The target is a bacterial cyclic nucleotide-binding domain-containing protein.

Target sequence: MLLTSGKETYKAGDVIVKEDSHGAAVYVLSSGKVEISKMVQGKRIVLDILGPGEMFGEMSYLAPAPRSATATALEDTVLELLDKNFLDREFNQISSGFREIILNPVKKLRKANQRLLLSPRRSEERVRVKIRITFRTAHDFFRAYIGDLDSGGLFIKTTKSLPVDTVLDLEFNLPNTQKVIRTPGRVVWTRSQDMSTKKMPPGMGTEFVGMNPEDREVLKRYLSLLKSS

Starting binder, an 80-residue minibinder: MIEKKFTLLNYELTLRYVPENRNVELTIEDPKTGKTNDFMYYRSGDRFKRQVFSNDLDLSPLVKSIARSKAYAFILKHVL

This is the structural model for those sequences.
Amino acid sequence: MLLTSGKETYKAGDVIVKEDSHGAAVYVLSSGKVEISKMVQGKRIVLDILGPGEMFGEMSYLAPAPRSATATALEDTVLELLDKNFLDREFNQISSGFREIILNPVKKLRKANQRLLLSPRRSEERVRVKIRITFRTAHDFFRAYIGDLDSGGLFIKTTKSLPVDTVLDLEFNLPNTQKVIRTPGRVVWTRSQDMSTKKMPPGMGTEFVGMNPEDREVLKRYLSLLKSS
Amino acid sequence: MIEKKFTLLNYELTLRYVPENRNVELTIEDPKTGKTNDFMYYRSGDRFKRQVFSNDLDLSPLVKSIARSKAYAFILKHVL
Repeated sequence: MLLTSGKETYKAGDVIVKEDSHGAAVYVLSSGKVEISKMVQGKRIVLDILGPGEMFGEMSYLAPAPRSATATALEDTVLELLDKNFLDREFNQISSGFREIILNPVKKLRKANQRLLLSPRRSEERVRVKIRITFRTAHDFFRAYIGDLDSGGLFIKTTKSLPVDTVLDLEFNLPNTQKVIRTPGRVVWTRSQDMSTKKMPPGMGTEFVGMNPEDREVLKRYLSLLKSS
Repeated sequence: MIEKKFTLLNYELTLRYVPENRNVELTIEDPKTGKTNDFMYYRSGDRFKRQVFSNDLDLSPLVKSIARSKAYAFILKHVL
């Protein structure tokens, strides 16, 4: 159980922790959303978005150093400030005791598999693959869904992934409805069979691109109902 | 492929990056039981998104936060 020593509230747009500043406060979100970002070569890159129950700020506490990233409230946000005595007790055995093992044993094998994954198309090809998915249950659909309510996609389990950046045509049903969604998608990541496990099967992550607004609203409502149940 | 391993308390953390696949995978394992939590970070425009693939361990928010911070450092060093 986490012990807290205070509450802080922030409005959308407020900077909670600024990168390169000093401080050791550790926070847990009670409500709202916090964006974690960093300036990289003059461009702000968002690394994560945190929700209720998630913690941040711990690394400057664990190893005193300037804040490594900026935390910004994306909406009205309530944070709990963690109790320092609790943190000291929990971190007593952790100190800077991470062991780092750098293993680069699979680079050569990865290149060979990458050639196999790229076999059917070059990035300049305009022939679109159509993938039709029939989900039997809402649970199966939800397990394949990736991303948030406003931007998302599908994980497609396959041993024959298309190259990253490939645009394809997706067709899938929403279980327990009569709705079939047809939308372009883009491959945003892949996992080859040699990198797969039982829990991390081979396949490709796709993101929807250009979904018509009516279908987007239907999908958004559908996903909201699944999360609330 | 670039792979880094960390020990955090009784857990083994493994971060893996394969540039051709554009994913960063994080596995948190309890070596006593073999149970894992498996996550992926992937880039979409100017942001990274986090996808959960397994969540068999009941990890404290602190362990999760440290693991996320290690993933951010790994992304900044090897991906960006």

All structures and binding effects described here are computed predictions, not measurements.

## Mutant 1

With the binder swaps M1E, F48H and D56N, the design is predicted to bind worse than the start, which remains the incumbent. E1 loses methionine's packing against target V106 and M195. H48 keeps the backbone hydrogen bond to target V46 but leaves target I45, and neutral N56 gives up a salt bridge to target K199. Any of these losses could be responsible.

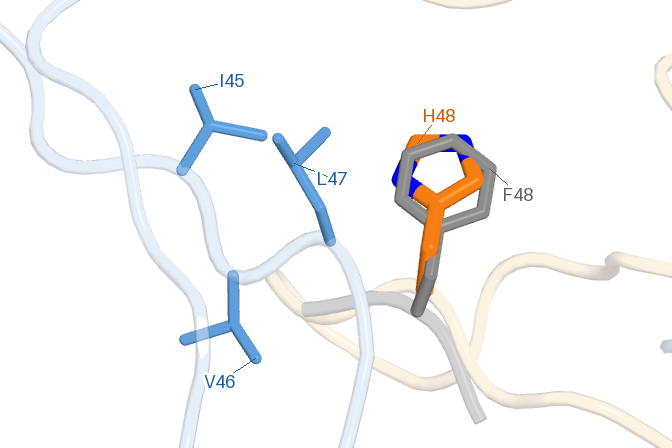
F48H beside target I45, V46 and L47, with the old side chain gray, the new one orange and target residues blue. Each close-up shows one of several predicted models, with close polar atoms joined by dashes; the text goes by what most predictions agree on, which may be fewer bonds.

## Mutant 2

K4Y, I66R and Y72F make a much poorer predicted binder. Y4 trades a salt bridge to target E100 for a hydrogen bond, and R66 only grazes target L62, where isoleucine nestled. Lacking a hydroxyl, F72 cannot hydrogen-bond to target D48, and it also loses target I36. The incumbent stays.

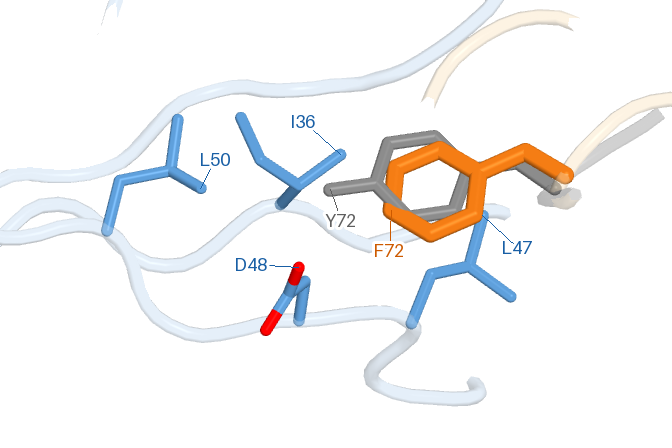
Y72F with target I36, L47, D48 and L50.

## Mutant 3

The mutant carrying F6Y and F53W is predicted to bind better and becomes the incumbent. Phenylalanine 53 lay against target W189 and M200; the larger tryptophan keeps both and reaches target F155, R191 and P201. Y6 loosens its hold on target F98 and E100. Fuller packing at 53 is the likelier cause, though the swaps are not separated here.

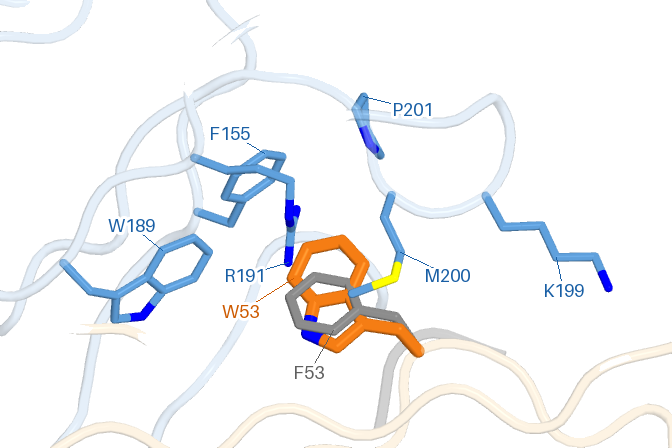
F53W among target F155, W189, R191, K199, M200 and P201.

## Mutant 4

R22V with I66T yields a poorer predicted binder, so neither is kept. V22 still touches target V164 but forfeits the salt bridge to target D165. The smaller, polar T66 merely brushes target L62. Both replacements of I66 weaken that contact, suggesting it suits a hydrophobic side chain.

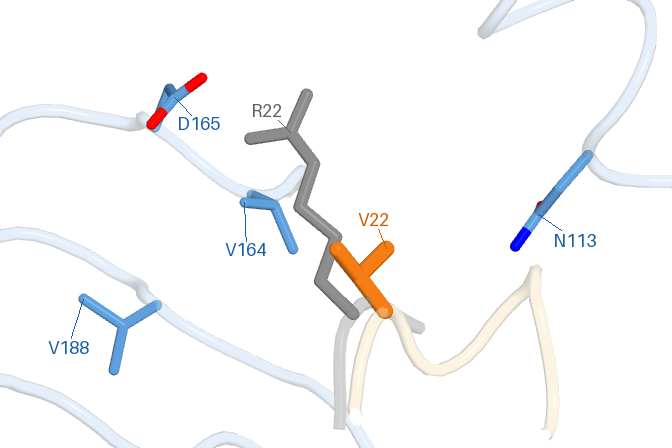
R22V near target N113, V164, D165 and V188.

## Mutant 5

Given E25R and Y42F, the design is predicted to bind worse, and the incumbent holds. E25 formed a salt bridge with target R191; arginine, repelled perhaps by the like charge, meets target M195 instead. F42 preserves the ring contacts with target V188 and W189. The binder also shifts on the target, which blurs the cause.

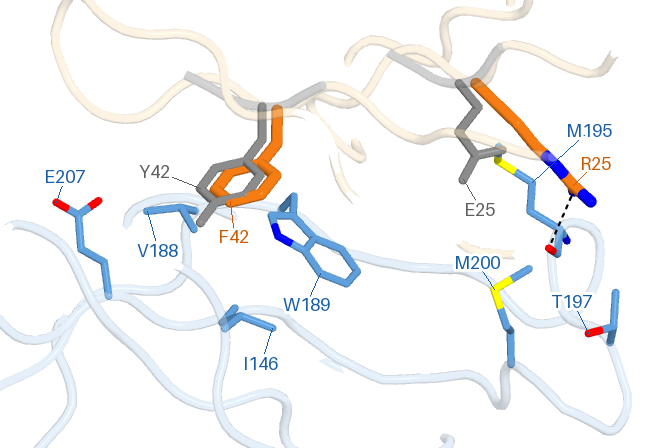
Y42F and E25R with target I146, V188, W189, M195, T197, M200 and E207.

## Mutant 6

K4L and E25Y leave predicted binding about the same and are not adopted. L4 has less contact with target L103 than lysine had. Y25 exchanges target R191 and M200 for packing against target M195. The salt bridge at 25 therefore looks replaceable, perhaps offset by new contacts such as binder R47 pairing with target E35.

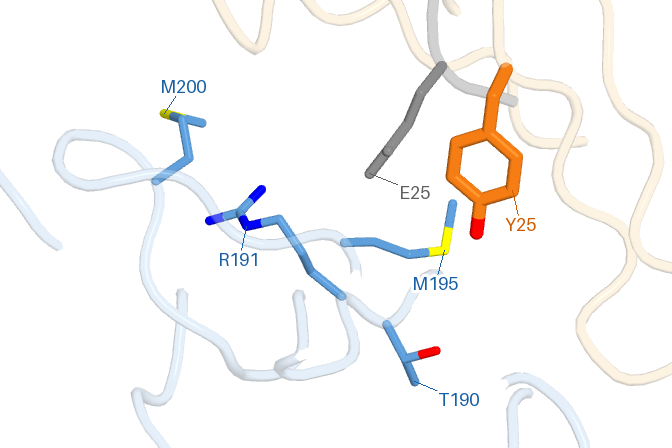
E25Y beside target T190, R191, M195 and M200.

## Mutant 7

Combining N21L and L62I gives a poorer predicted binder than the incumbent, which stays. N21 hydrogen-bonded to target T190, including backbone to backbone, and leucine loses this anchoring. I62 remains against target M55, E90 and I94, exchanging target E58 for F86. The loss at 21 seems the more serious.

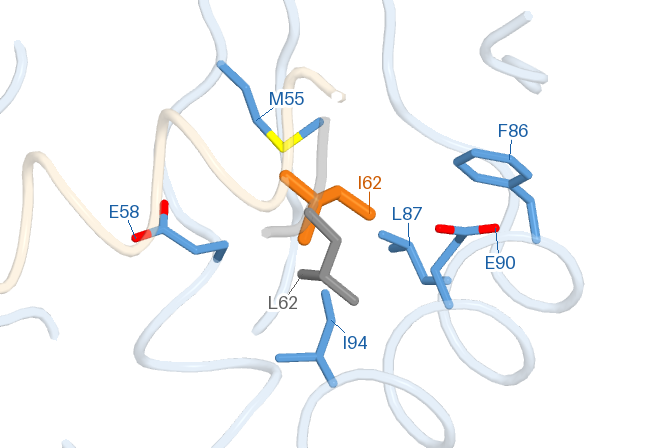
L62I among target M55, E58, F86, L87, E90 and I94.

## Mutant 8

After R22K and K49F, the mutant is predicted to bind about as well as the incumbent and does not replace it. K22 loses the salt bridge to target D165 but lies along target V164 and W189. F49 abandons salt bridges to target D148 and E207 to rest against target G147 and S151. Packing may compensate, so the lost bridge at 22 need not explain mutant 4.

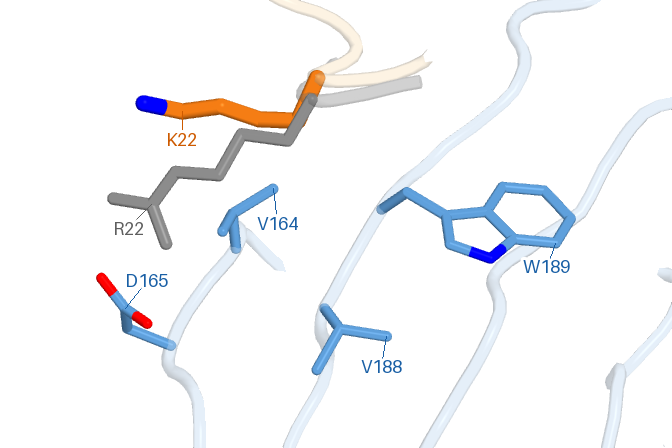
R22K with target V164, D165, V188 and W189.

## Mutant 9

L9K plus R22H is a poorer predicted binder and is set aside. K9 still meets target I94, but the backbone hydrogen bond to target G97 disappears. H22 makes no lasting contact, so unlike K22 it offers nothing in return for leaving target D165.

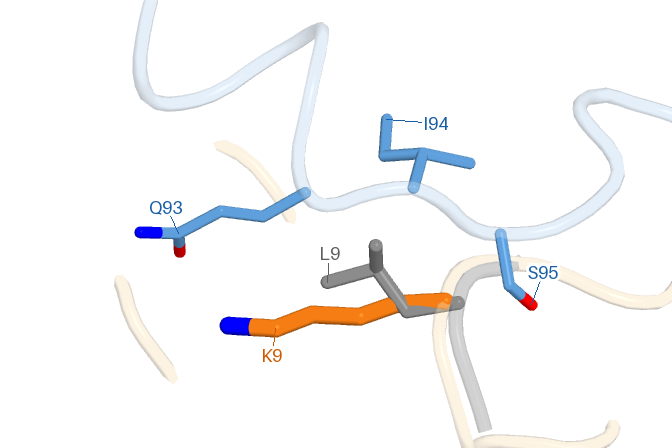
L9K near target Q93, I94 and S95, with the old binder overlaid on the new pose.

## Mutant 10

With T7S and L80K, the design is predicted to bind far worse, leaving the incumbent in place. S7 stays against target R99 and adds a backbone hydrogen bond to it. K80 leaves target V40 and I45 for L117, and binder D46 loses its backbone bond to target V46. Putting charge by this hydrophobic patch is the more plausible cause.

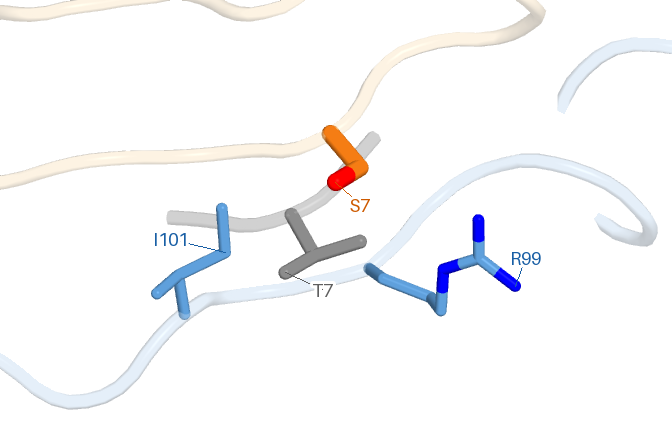
T7S beside target R99 and I101.

## Mutant 11

N21E and K70L produce a better predicted binder, the new incumbent. E21 retains the backbone bond to target T190 and extends along target R191 to hydrogen-bond with target S192. Where K70 had no stable contact, leucine settles against target F98. Either the longer hydrogen-bond acceptor or the added hydrophobic packing could explain the gain.

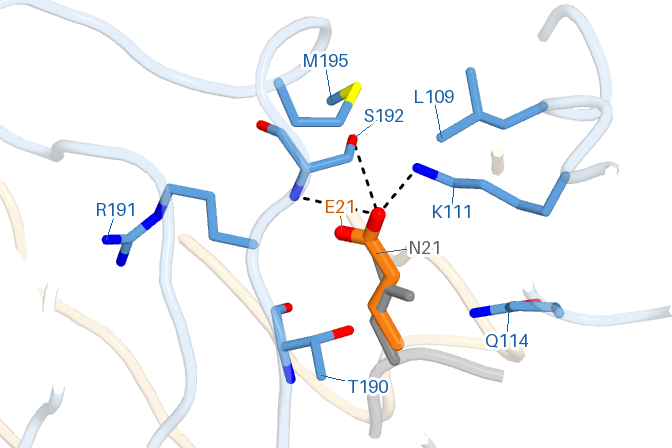
N21E with target L109, K111, Q114, T190, R191, S192 and M195.

## Mutant 12

Adding E20I, R68L and A73D, the design is predicted to bind better, and all three swaps carry forward. Position 20 only skims target V164 before and after, and 73 stays out of contact. L68 actually surrenders a salt bridge to target E54 and a hydrogen bond to the backbone of target M55. Binder Y41 gains a hydrogen bond to target D48, but the swapped residues' own contacts do not explain the improvement.

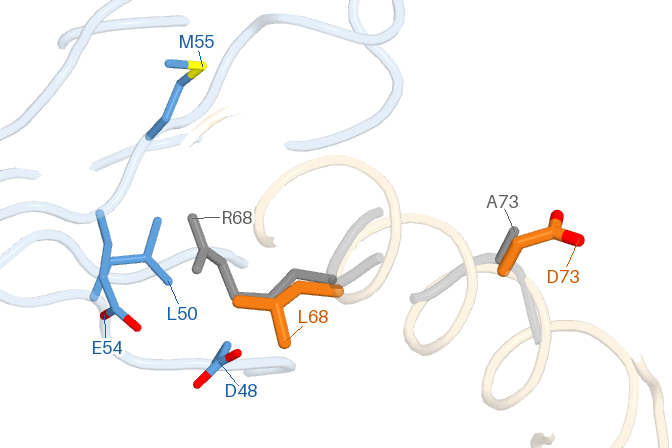
R68L and A73D near target D48, L50, E54 and M55.

## Mutant 13

Predicted binding is essentially unchanged by I2V and V79A, so the incumbent stands. The shorter V2 no longer reaches target V106, and position 79 has no lasting contact in either form. Both sites appear to tolerate trimming.

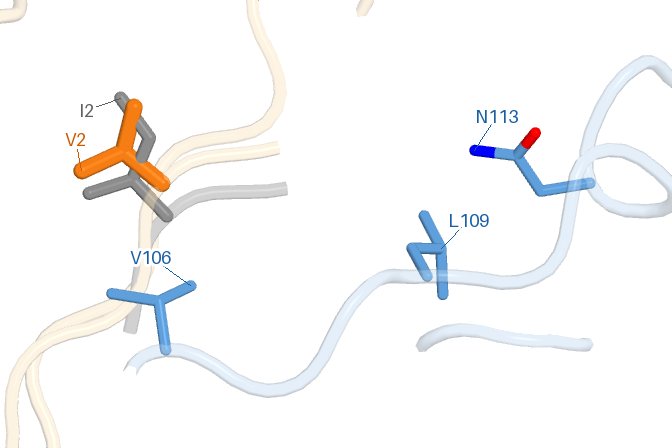
I2V with target V106, L109 and N113.

## Mutant 14

R43G together with F48V is predicted to bind worse and is discarded. R43 only grazed target I45 and V188, though glycine may also destabilize its strand. V48 keeps target V46 and L47 but loses target I45, as H48 did. This repeat suggests that phenylalanine's broad hydrophobic ring matters.

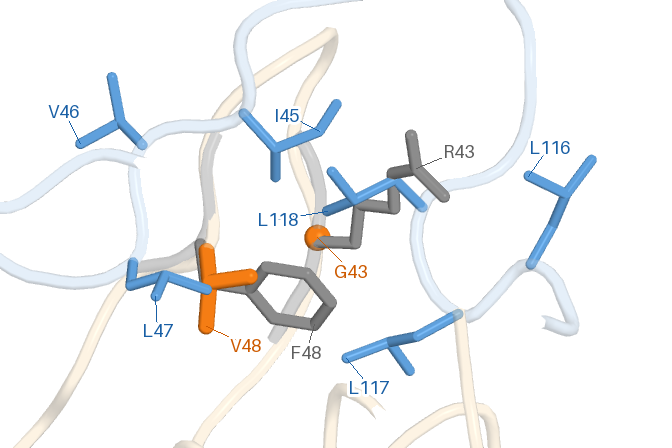
F48V and R43G near target I45, V46, L47, L116, L117 and L118.

## Mutant 15

E21Y and Y42E make a poorer predicted binder, and the incumbent is retained. Y21 loses the hydrogen bonds to target T190 and S192, while E42 loses the ring's contacts with target V188, W189 and E207. Glutamate probably fits badly on a largely hydrophobic surface beside another acid. The binder also moves, so the blame cannot be divided.

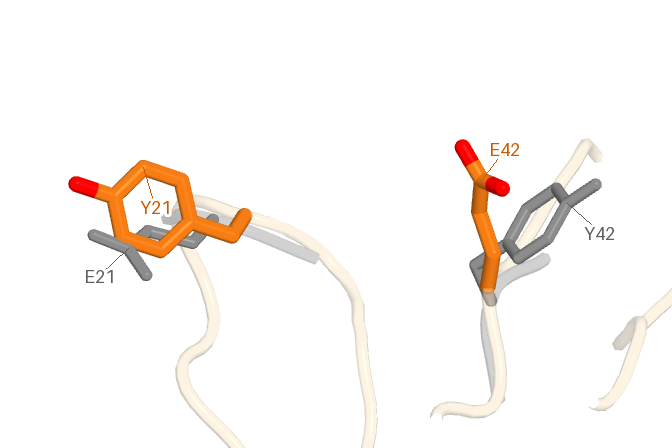
E21Y and Y42E, with the old binder overlaid on the new pose and no target residue close enough to draw.

## Mutant 16

The mutant with Y6F and K77L is predicted to bind much like the incumbent, which stays. F6 leaves target F98 and lightly touches target I101 and P105; L77 brushes target L109, where lysine had no stable contact. That reverting position 6 costs little supports F53W as the main gain in mutant 3.

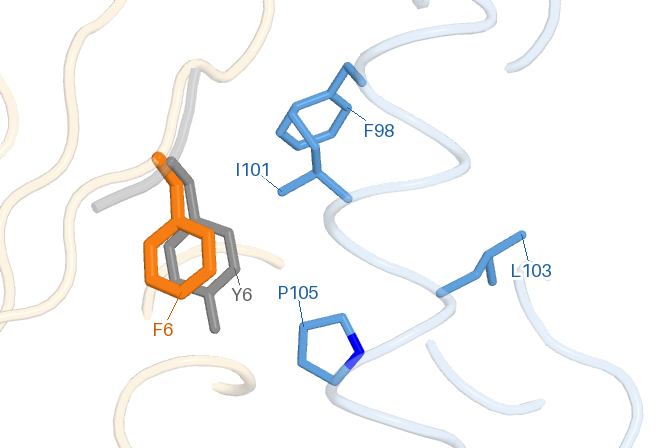
Y6F with target F98, I101, L103 and P105.

## What the target wants

The best design is mutant 12, carrying F6Y, E20I, N21E, F53W, R68L, K70L and A73D. It is predicted to bind far better than the start, with a confidently modelled interface.

Final sequence: MIEKKYTLLNYELTLRYVPIERNVELTIEDPKTGKTNDFMYYRSGDRFKRQVWSNDLDLSPLVKSIALSLAYDFILKHVL

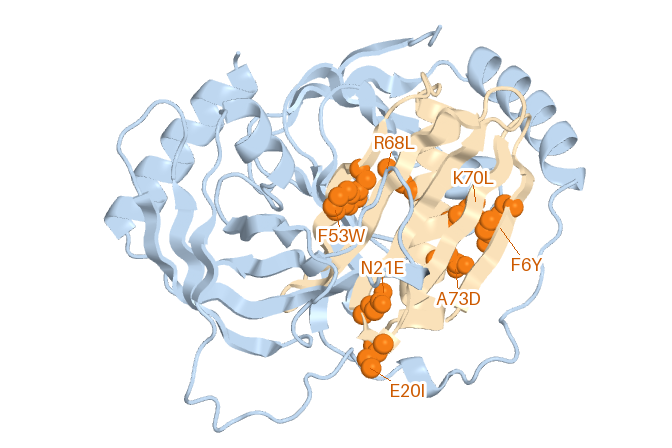
The final complex, with the target pale blue, the binder pale orange and side chains that differ from the start as orange spheres.

Because swaps came in groups, each preference is an inference. On the binder's strands, the predictions favor aromatic rings: tryptophan at 53 against target F155, W189 and M200, tyrosine at 42 over target V188 and W189, and phenylalanine at 48 on target I45 and L47. At loop position 21 they favor a hydrogen-bonding residue, particularly glutamate, facing target T190 and S192.

Along the binder's helix and tail, they favor L62 and I66 near target I94, Y72 with its hydroxyl on target D48, and L80 against target I45. Salt bridges from binder positions 22, 25, 49 and 68 appear negotiable, and positions 2, 6, 77 and 79 tolerate the changes tried.

The predictions argue against charge at binder positions 42, 66 and 80, a smaller side chain at 48, and leucine or tyrosine at 21.